# Designing a minibinder against a ricin B lectin domain protein

The target was a ricin B lectin domain-containing protein from Chromobacteriaceae, possibly just one domain of it.

Target sequence: MEQRYVIRSTQDNRYCIGVIDDTNGGKVVLAKYERGGTTRTRWTLDTFTGLIRLASSEQLVLDATPQSQGTQLTVTNYQFGKKSQTWDWVKKPQTIINSGNGMVVDNQGAVVELGNPIILWTDHNGSNQHWEFQVVEVALFKTVAEEEAAGAK

Starting minibinder, 71 residues: QNYTPEELNKIHFRLFWRGKEELMAAARAGEISEEEFEAAFRRLEGLFDRAQKEGMPEAEMRELVRAILAQ

The predicted pose of the binder on its target:
Amino acid sequence: MEQRYVIRSTQDNRYCIGVIDDTNGGKVVLAKYERGGTTRTRWTLDTFTGLIRLASSEQLVLDATPQSQGTQLTVTNYQFGKKSQTWDWVKKPQTIINSGNGMVVDNQGAVVELGNPIILWTDHNGSNQHWEFQVVEVALFKTVAEEEAAGAK
Amino acid sequence: QNYTPEELNKIHFRLFWRGKEELMAAARAGEISEEEFEAAFRRLEGLFDRAQKEGMPEAEMRELVRAILAQ
């Protein structure tokens, strides 16, 4: 099973990157952090392909279309060679860089509110542009999933 | 075997991704060189692109992925 992550805000660790819905074109927003994450806040990170995939989905990946400053990020079906879907989180600590244009993942206006847009923006090294990748432990993930399947929450 | 376009696209991605993971595992184990990995991955990417554009049947794509991995 692929390693899964919650992408937590360093600005306010009560929040993380998530989606409004898990369909093609779903908008990416600041979401509430929950221990172990949810189907809308768990991601896989693949350094070789540069893809950041919504872990609950088969093919929905983080996308900045158009690749302009201020574009709200979405999740979209993977397409070969699409630079709007290719990211680098290794070159600069805590920073998620679009490989196509060098802009970064940004919490719009540094507003710490549920549902605030996550956008593509010029890197100014702000705390609203810094993210911590929290590993979802395999054992914890299975326990939470088992409880959710059983209707415990 | 009557998949919707959306179901077929998901199948195509699943086969592509599994093939990528198998190639990466082989490279990490030293079973193929970096050059061999890169060449095979390029073929896998091309197969995925073709599969989505043509609506390739699952069985056909599965066989072609297997052929890429067998080299």

All structures and outcomes here are unverified predictions of a computer model, not measurements.

The binder lay on the target with two helices. Helix 1 ran along target E2, D46, T49, L51, R53, E58, Q59 and Y78, forming salt bridges from binder R14 to target E58 and from binder K20 to target D46. Helix 2 touched the target's aromatic loop residues F48, Y78 and F80. Both chains had an F48, so the two need keeping apart.

Each mutant was built on and compared with the working design, the best one so far. Mutations always refer to the binder.

## 1. F13V and E21D

Both mutations fell in helix 1, where F13 packed against target R53, E58, Q59 and Y78, and E21 sat near the like charges of target E2 and D46. The mutant scored below the starting design and could not be placed reliably. Valine offers less packing surface and aspartate keeps the negative charge, but their effects could not be separated.

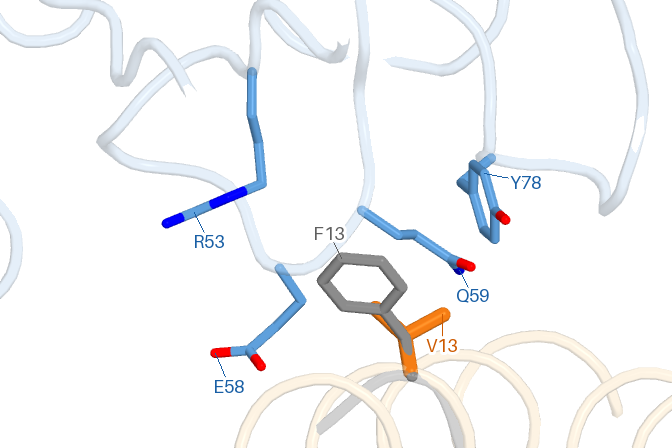
F13V overlaid on the earlier pose near target R53, E58, Q59 and Y78, with the old side chain gray, the new one orange and target residues blue. Here and below, any dashes link polar atoms that lie close in one sampled model; the discussion ignores those that don't recur across predictions.

## 2. K20E

Besides its salt bridge to target D46, K20 rested against target T49. Reversing its charge brought a predicted loss, with no dependable pose. Glutamate probably turned attraction to D46 into repulsion.

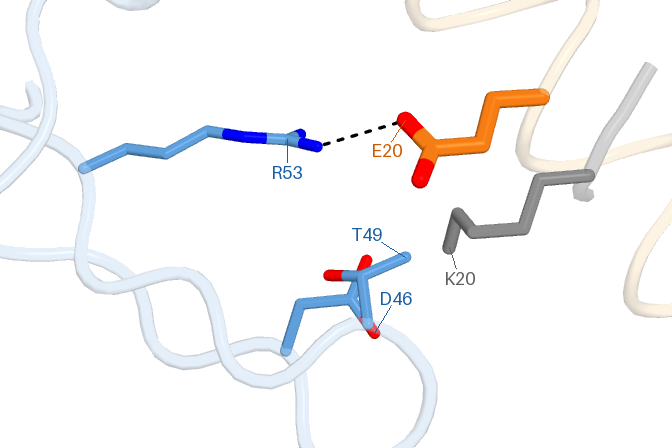
K20E with target D46, T49 and R53.

## 3. D49V

In helix 2, D49 lay against target F80. The valine mutant was predicted to bind worse, and its placement was uncertain. A hydrophobic group might seem to suit a phenylalanine neighbour, so the contacts did not explain this result.

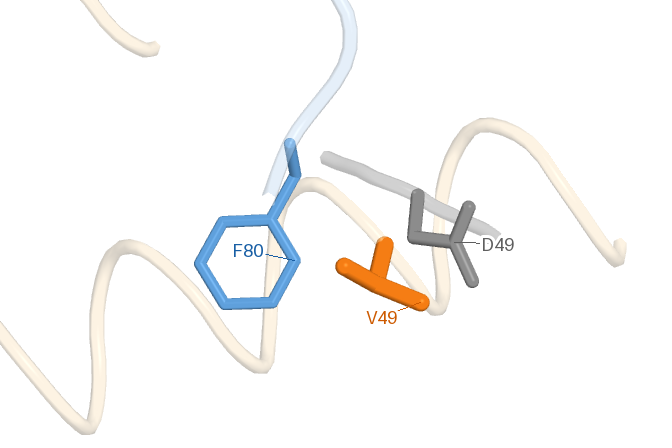
D49V with target F80.

## 4. E21R

This mutation put a positive charge where E21 had faced acidic target E2 and D46. It scored below the starting design, without a clear binding mode. Opposite charge was evidently not enough; arginine may have been too long, or poorly placed beside binder K20.

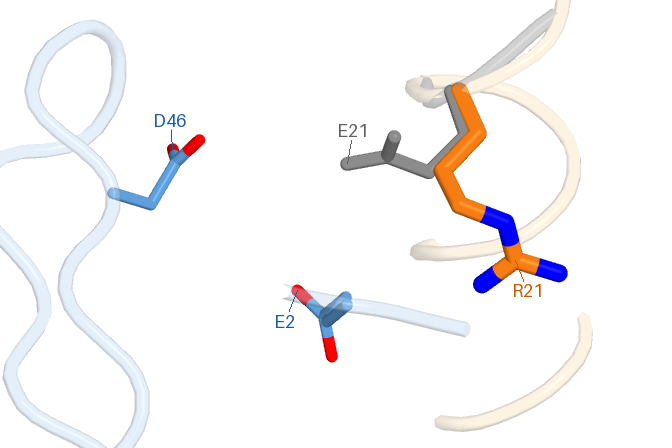
E21R overlaid on the earlier pose near target E2 and D46.

## 5. F37Y

F37, in helix 2, packed on target F48, and tyrosine added a hydroxyl to its ring. The result was a predicted loss and an unsettled pose. A polar group may have been unwelcome in this hydrophobic contact.

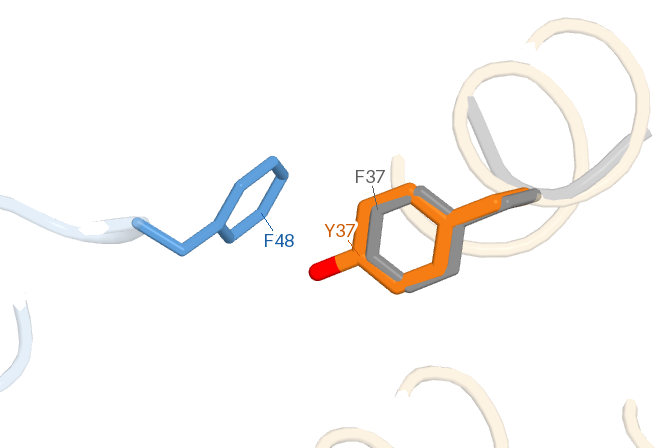
F37Y overlaid on the earlier pose near target F48.

## 6. E21D and E45F

E21, near target E2 and D46, was shortened, while E45, which touched target F80 from helix 2, became aromatic. The pair was predicted to bind worse and gave no trustworthy pose. Position 21 stayed acidic and position 45 grew bulkier, and either could have mattered.

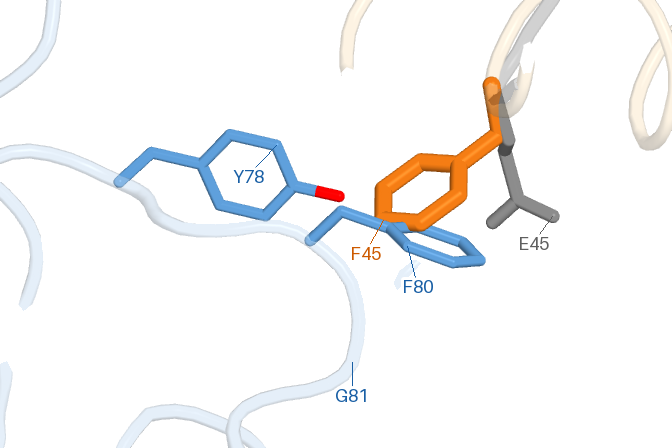
E45F overlaid on the earlier pose near target Y78, F80 and G81.

## 7. E21Q and E45Q

The same two glutamates, one near target E2 and D46 and the other on target F80, became neutral amides of similar size. This produced a large predicted gain, and the mutant became the working design. The pose shifted, leaving Q21 only grazing E2 while Q45 still packed on F80. Relief of charge repulsion was a plausible reason, though this mutant alone could not divide the credit.

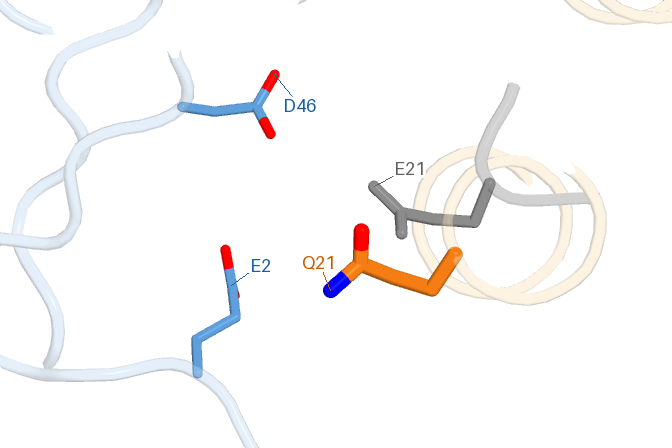
E21Q with target E2 and D46.

## 8. F16I

F16, in helix 1, lay against target Y78. With isoleucine there, the mutant scored far below the working design and had no reliable placement. A branched side chain probably could not reproduce the contact between two rings, and it also suits helices less well.

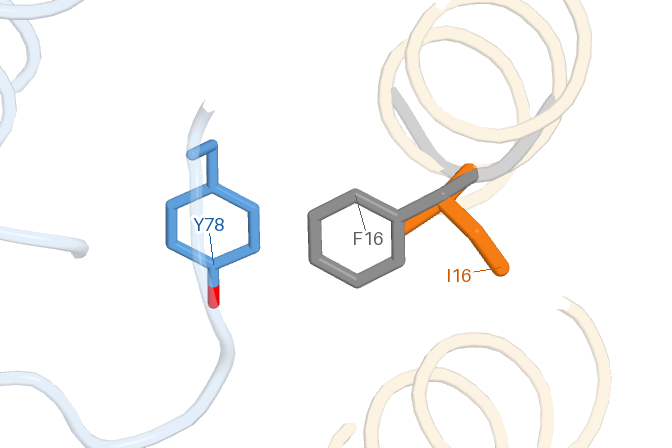
F16I overlaid on the earlier pose near target Y78.

## 9. K20Y

Tyrosine replaced the lysine that paired with target D46 and touched target T49. The mutant scored above the working design and took its place. Y20 hydrogen-bonded to D46 and packed against target D46, F48 and T49. It apparently made up for the salt bridge by keeping a polar link to the acid while adding a ring's packing surface.

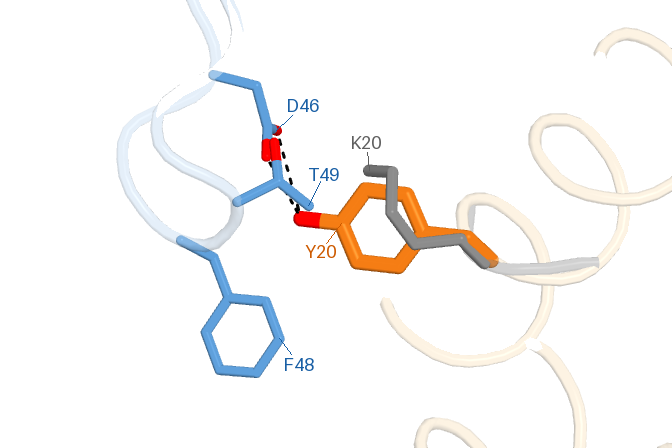
K20Y with target D46, F48 and T49.

## 10. Q21E

Q21, which just brushed target E2, was returned to glutamate, with Y20 and Q45 retained. A large predicted loss followed, and the pose became uncertain. Because the two side chains are nearly the same shape, this single mutation pointed to negative charge as the problem beside target E2 and D46.

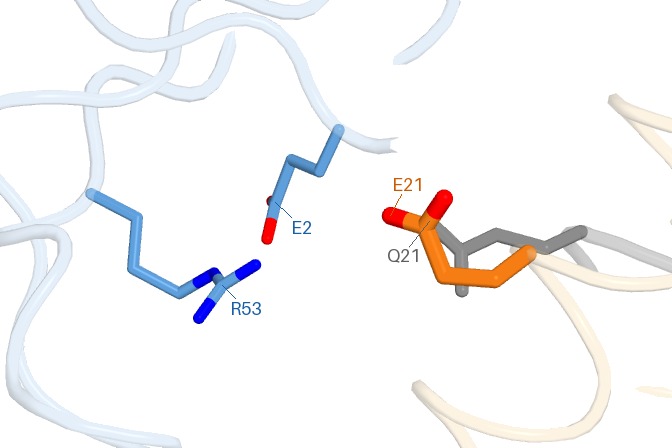
Q21E with target E2 and R53.

## 11. F13L

F13, the ring set among target R53, E58, Q59 and Y78, became leucine. This mutant was predicted to bind far worse, with no convincing pose. Hydrophobicity alone seemed insufficient: the site probably needed a broad, flat ring, which would also fit the earlier result with valine.

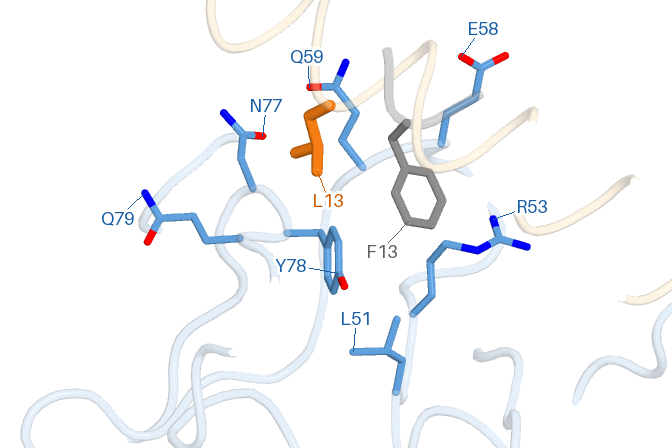
F13L with surrounding target residues, including L51, R53, E58, Q59 and Y78.

## 12. F48L

The binder's own F48, in helix 2, packed on target Y78. Leucine there scored far below the working design. L48 still touched Y78, but binder N9 lost its contact with target N77. The smaller side chain may have changed how the helices sat, with effects beyond the mutated position.

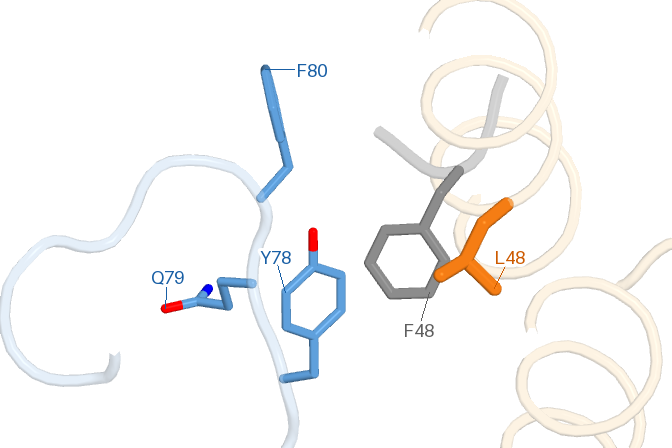
Binder F48L with target Y78, Q79 and F80.

## 13. E6T

Near the start of helix 1, E6 made only glancing contact with target N24, Q59 and N77. Threonine gave a large predicted gain and was carried into the working design. T6 formed a hydrogen bond to N77. Its short side chain probably held a hydroxyl in place where the flexible glutamate had found no firm partner.

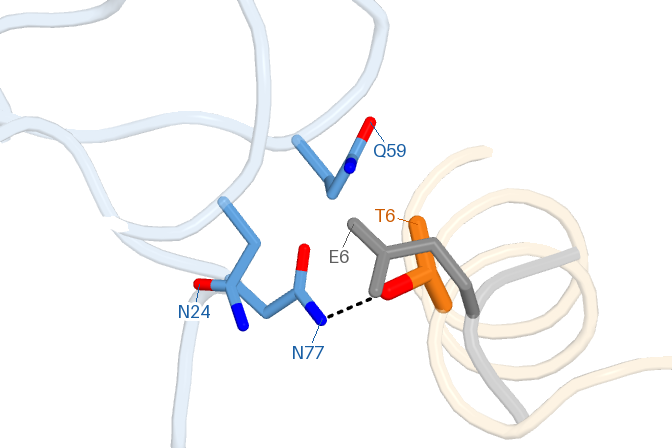
E6T with target N24, Q59 and N77.

## 14. W17D

W17, in helix 1, hydrogen-bonded to target E2 and packed against target E2, D46, T49, L51 and R53. The aspartate mutant was predicted to bind much worse and could not be positioned with confidence. It probably suffered twice, losing the large indole and bringing a negative charge near two acids.

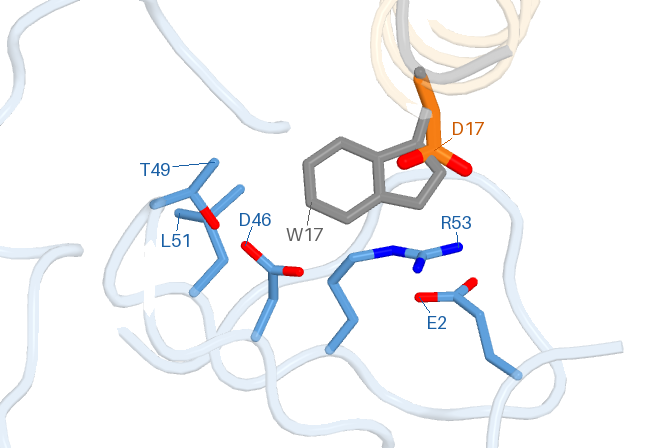
W17D overlaid on the earlier pose near target E2, D46, T49, L51 and R53.

## 15. F16N and Y20F

F16, on target Y78, became small and polar, while Y20, on target D46, F48 and T49, gave up the hydroxyl that bonded to D46. Together they caused a large predicted loss, with no settled pose. Given the isoleucine result, removing the ring at 16 might have sufficed, so the hydroxyl's own value remained unknown.

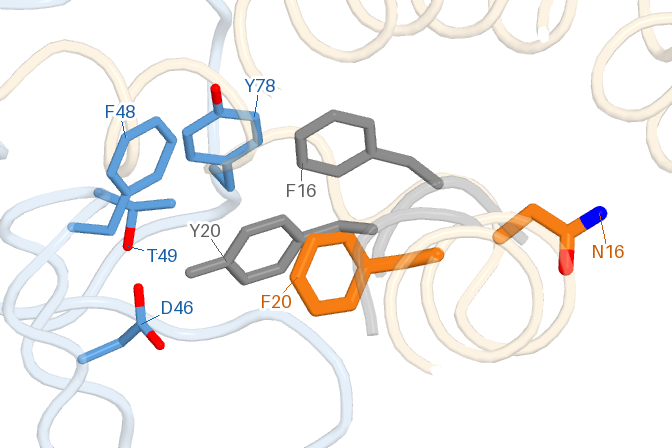
F16N and Y20F overlaid on the earlier pose near target D46, F48, T49 and Y78.

## 16. K10W and F48M

In helix 1, K10 packed on target E58 and Q59, while binder F48 packed on target Y78 and Q79. The double mutant scored far below the working design. It adopted a different pose, with W10 on target P93 and Q94 and M48 on target V135. Added bulk at 10 or the missing ring at 48 could have disfavored the original site.

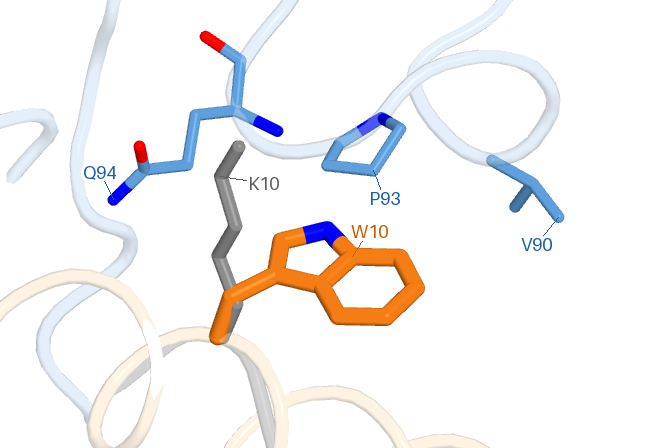
K10W in a superposition of the two designs, with target V90, P93 and Q94.

## The final design

The best design was mutant 13, carrying E6T, K20Y, E21Q and E45Q. It scored far above the start, and its interface was predicted with confidence.

Final sequence: QNYTPTELNKIHFRLFWRGYQELMAAARAGEISEEEFEAAFRRLQGLFDRAQKEGMPEAEMRELVRAILAQ

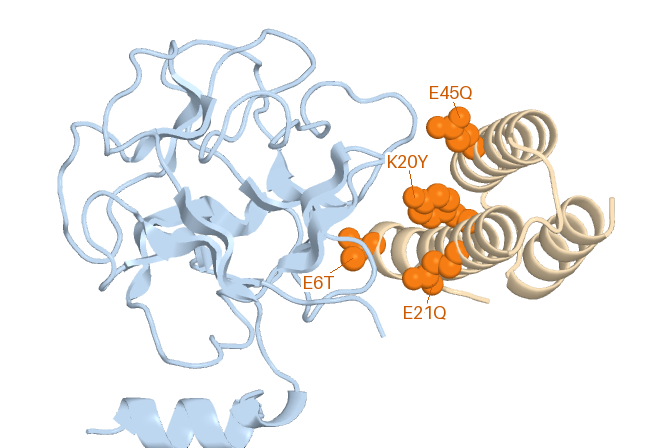
The final complex, with the target pale blue, the binder pale orange and side chains that differ from the start as orange spheres.

## What this target wants from a binder

The predictions favored an aromatic core. Binder F13 lay among target L51, R53, E58, Q59 and Y78, and W17 spanned target E2, D46, T49, L51 and R53. Binder F16 and F48 both met target Y78. Binder M24, F37 and F41 gathered around target F48, though only position 37 was varied, and there phenylalanine was preferred to tyrosine.

Around that core, the predictions favored neutral polar groups: threonine at 6 to bond with target N77, tyrosine at 20 to bond with and cover target D46, and glutamine at 21. Against target F80, aspartate was preferred to valine at 49, while glutamine at 45 was never tested alone. Binder N9 and K10 completed the interface, N9 bonding to the backbone of target Y78 and K10 resting on target E58 and Q59.

The changes to avoid, by these predictions, were acids at 17, 20 or 21 near target E2 and D46, arginine at 21, and aliphatic substitutes for the rings at 13, 16 and 48.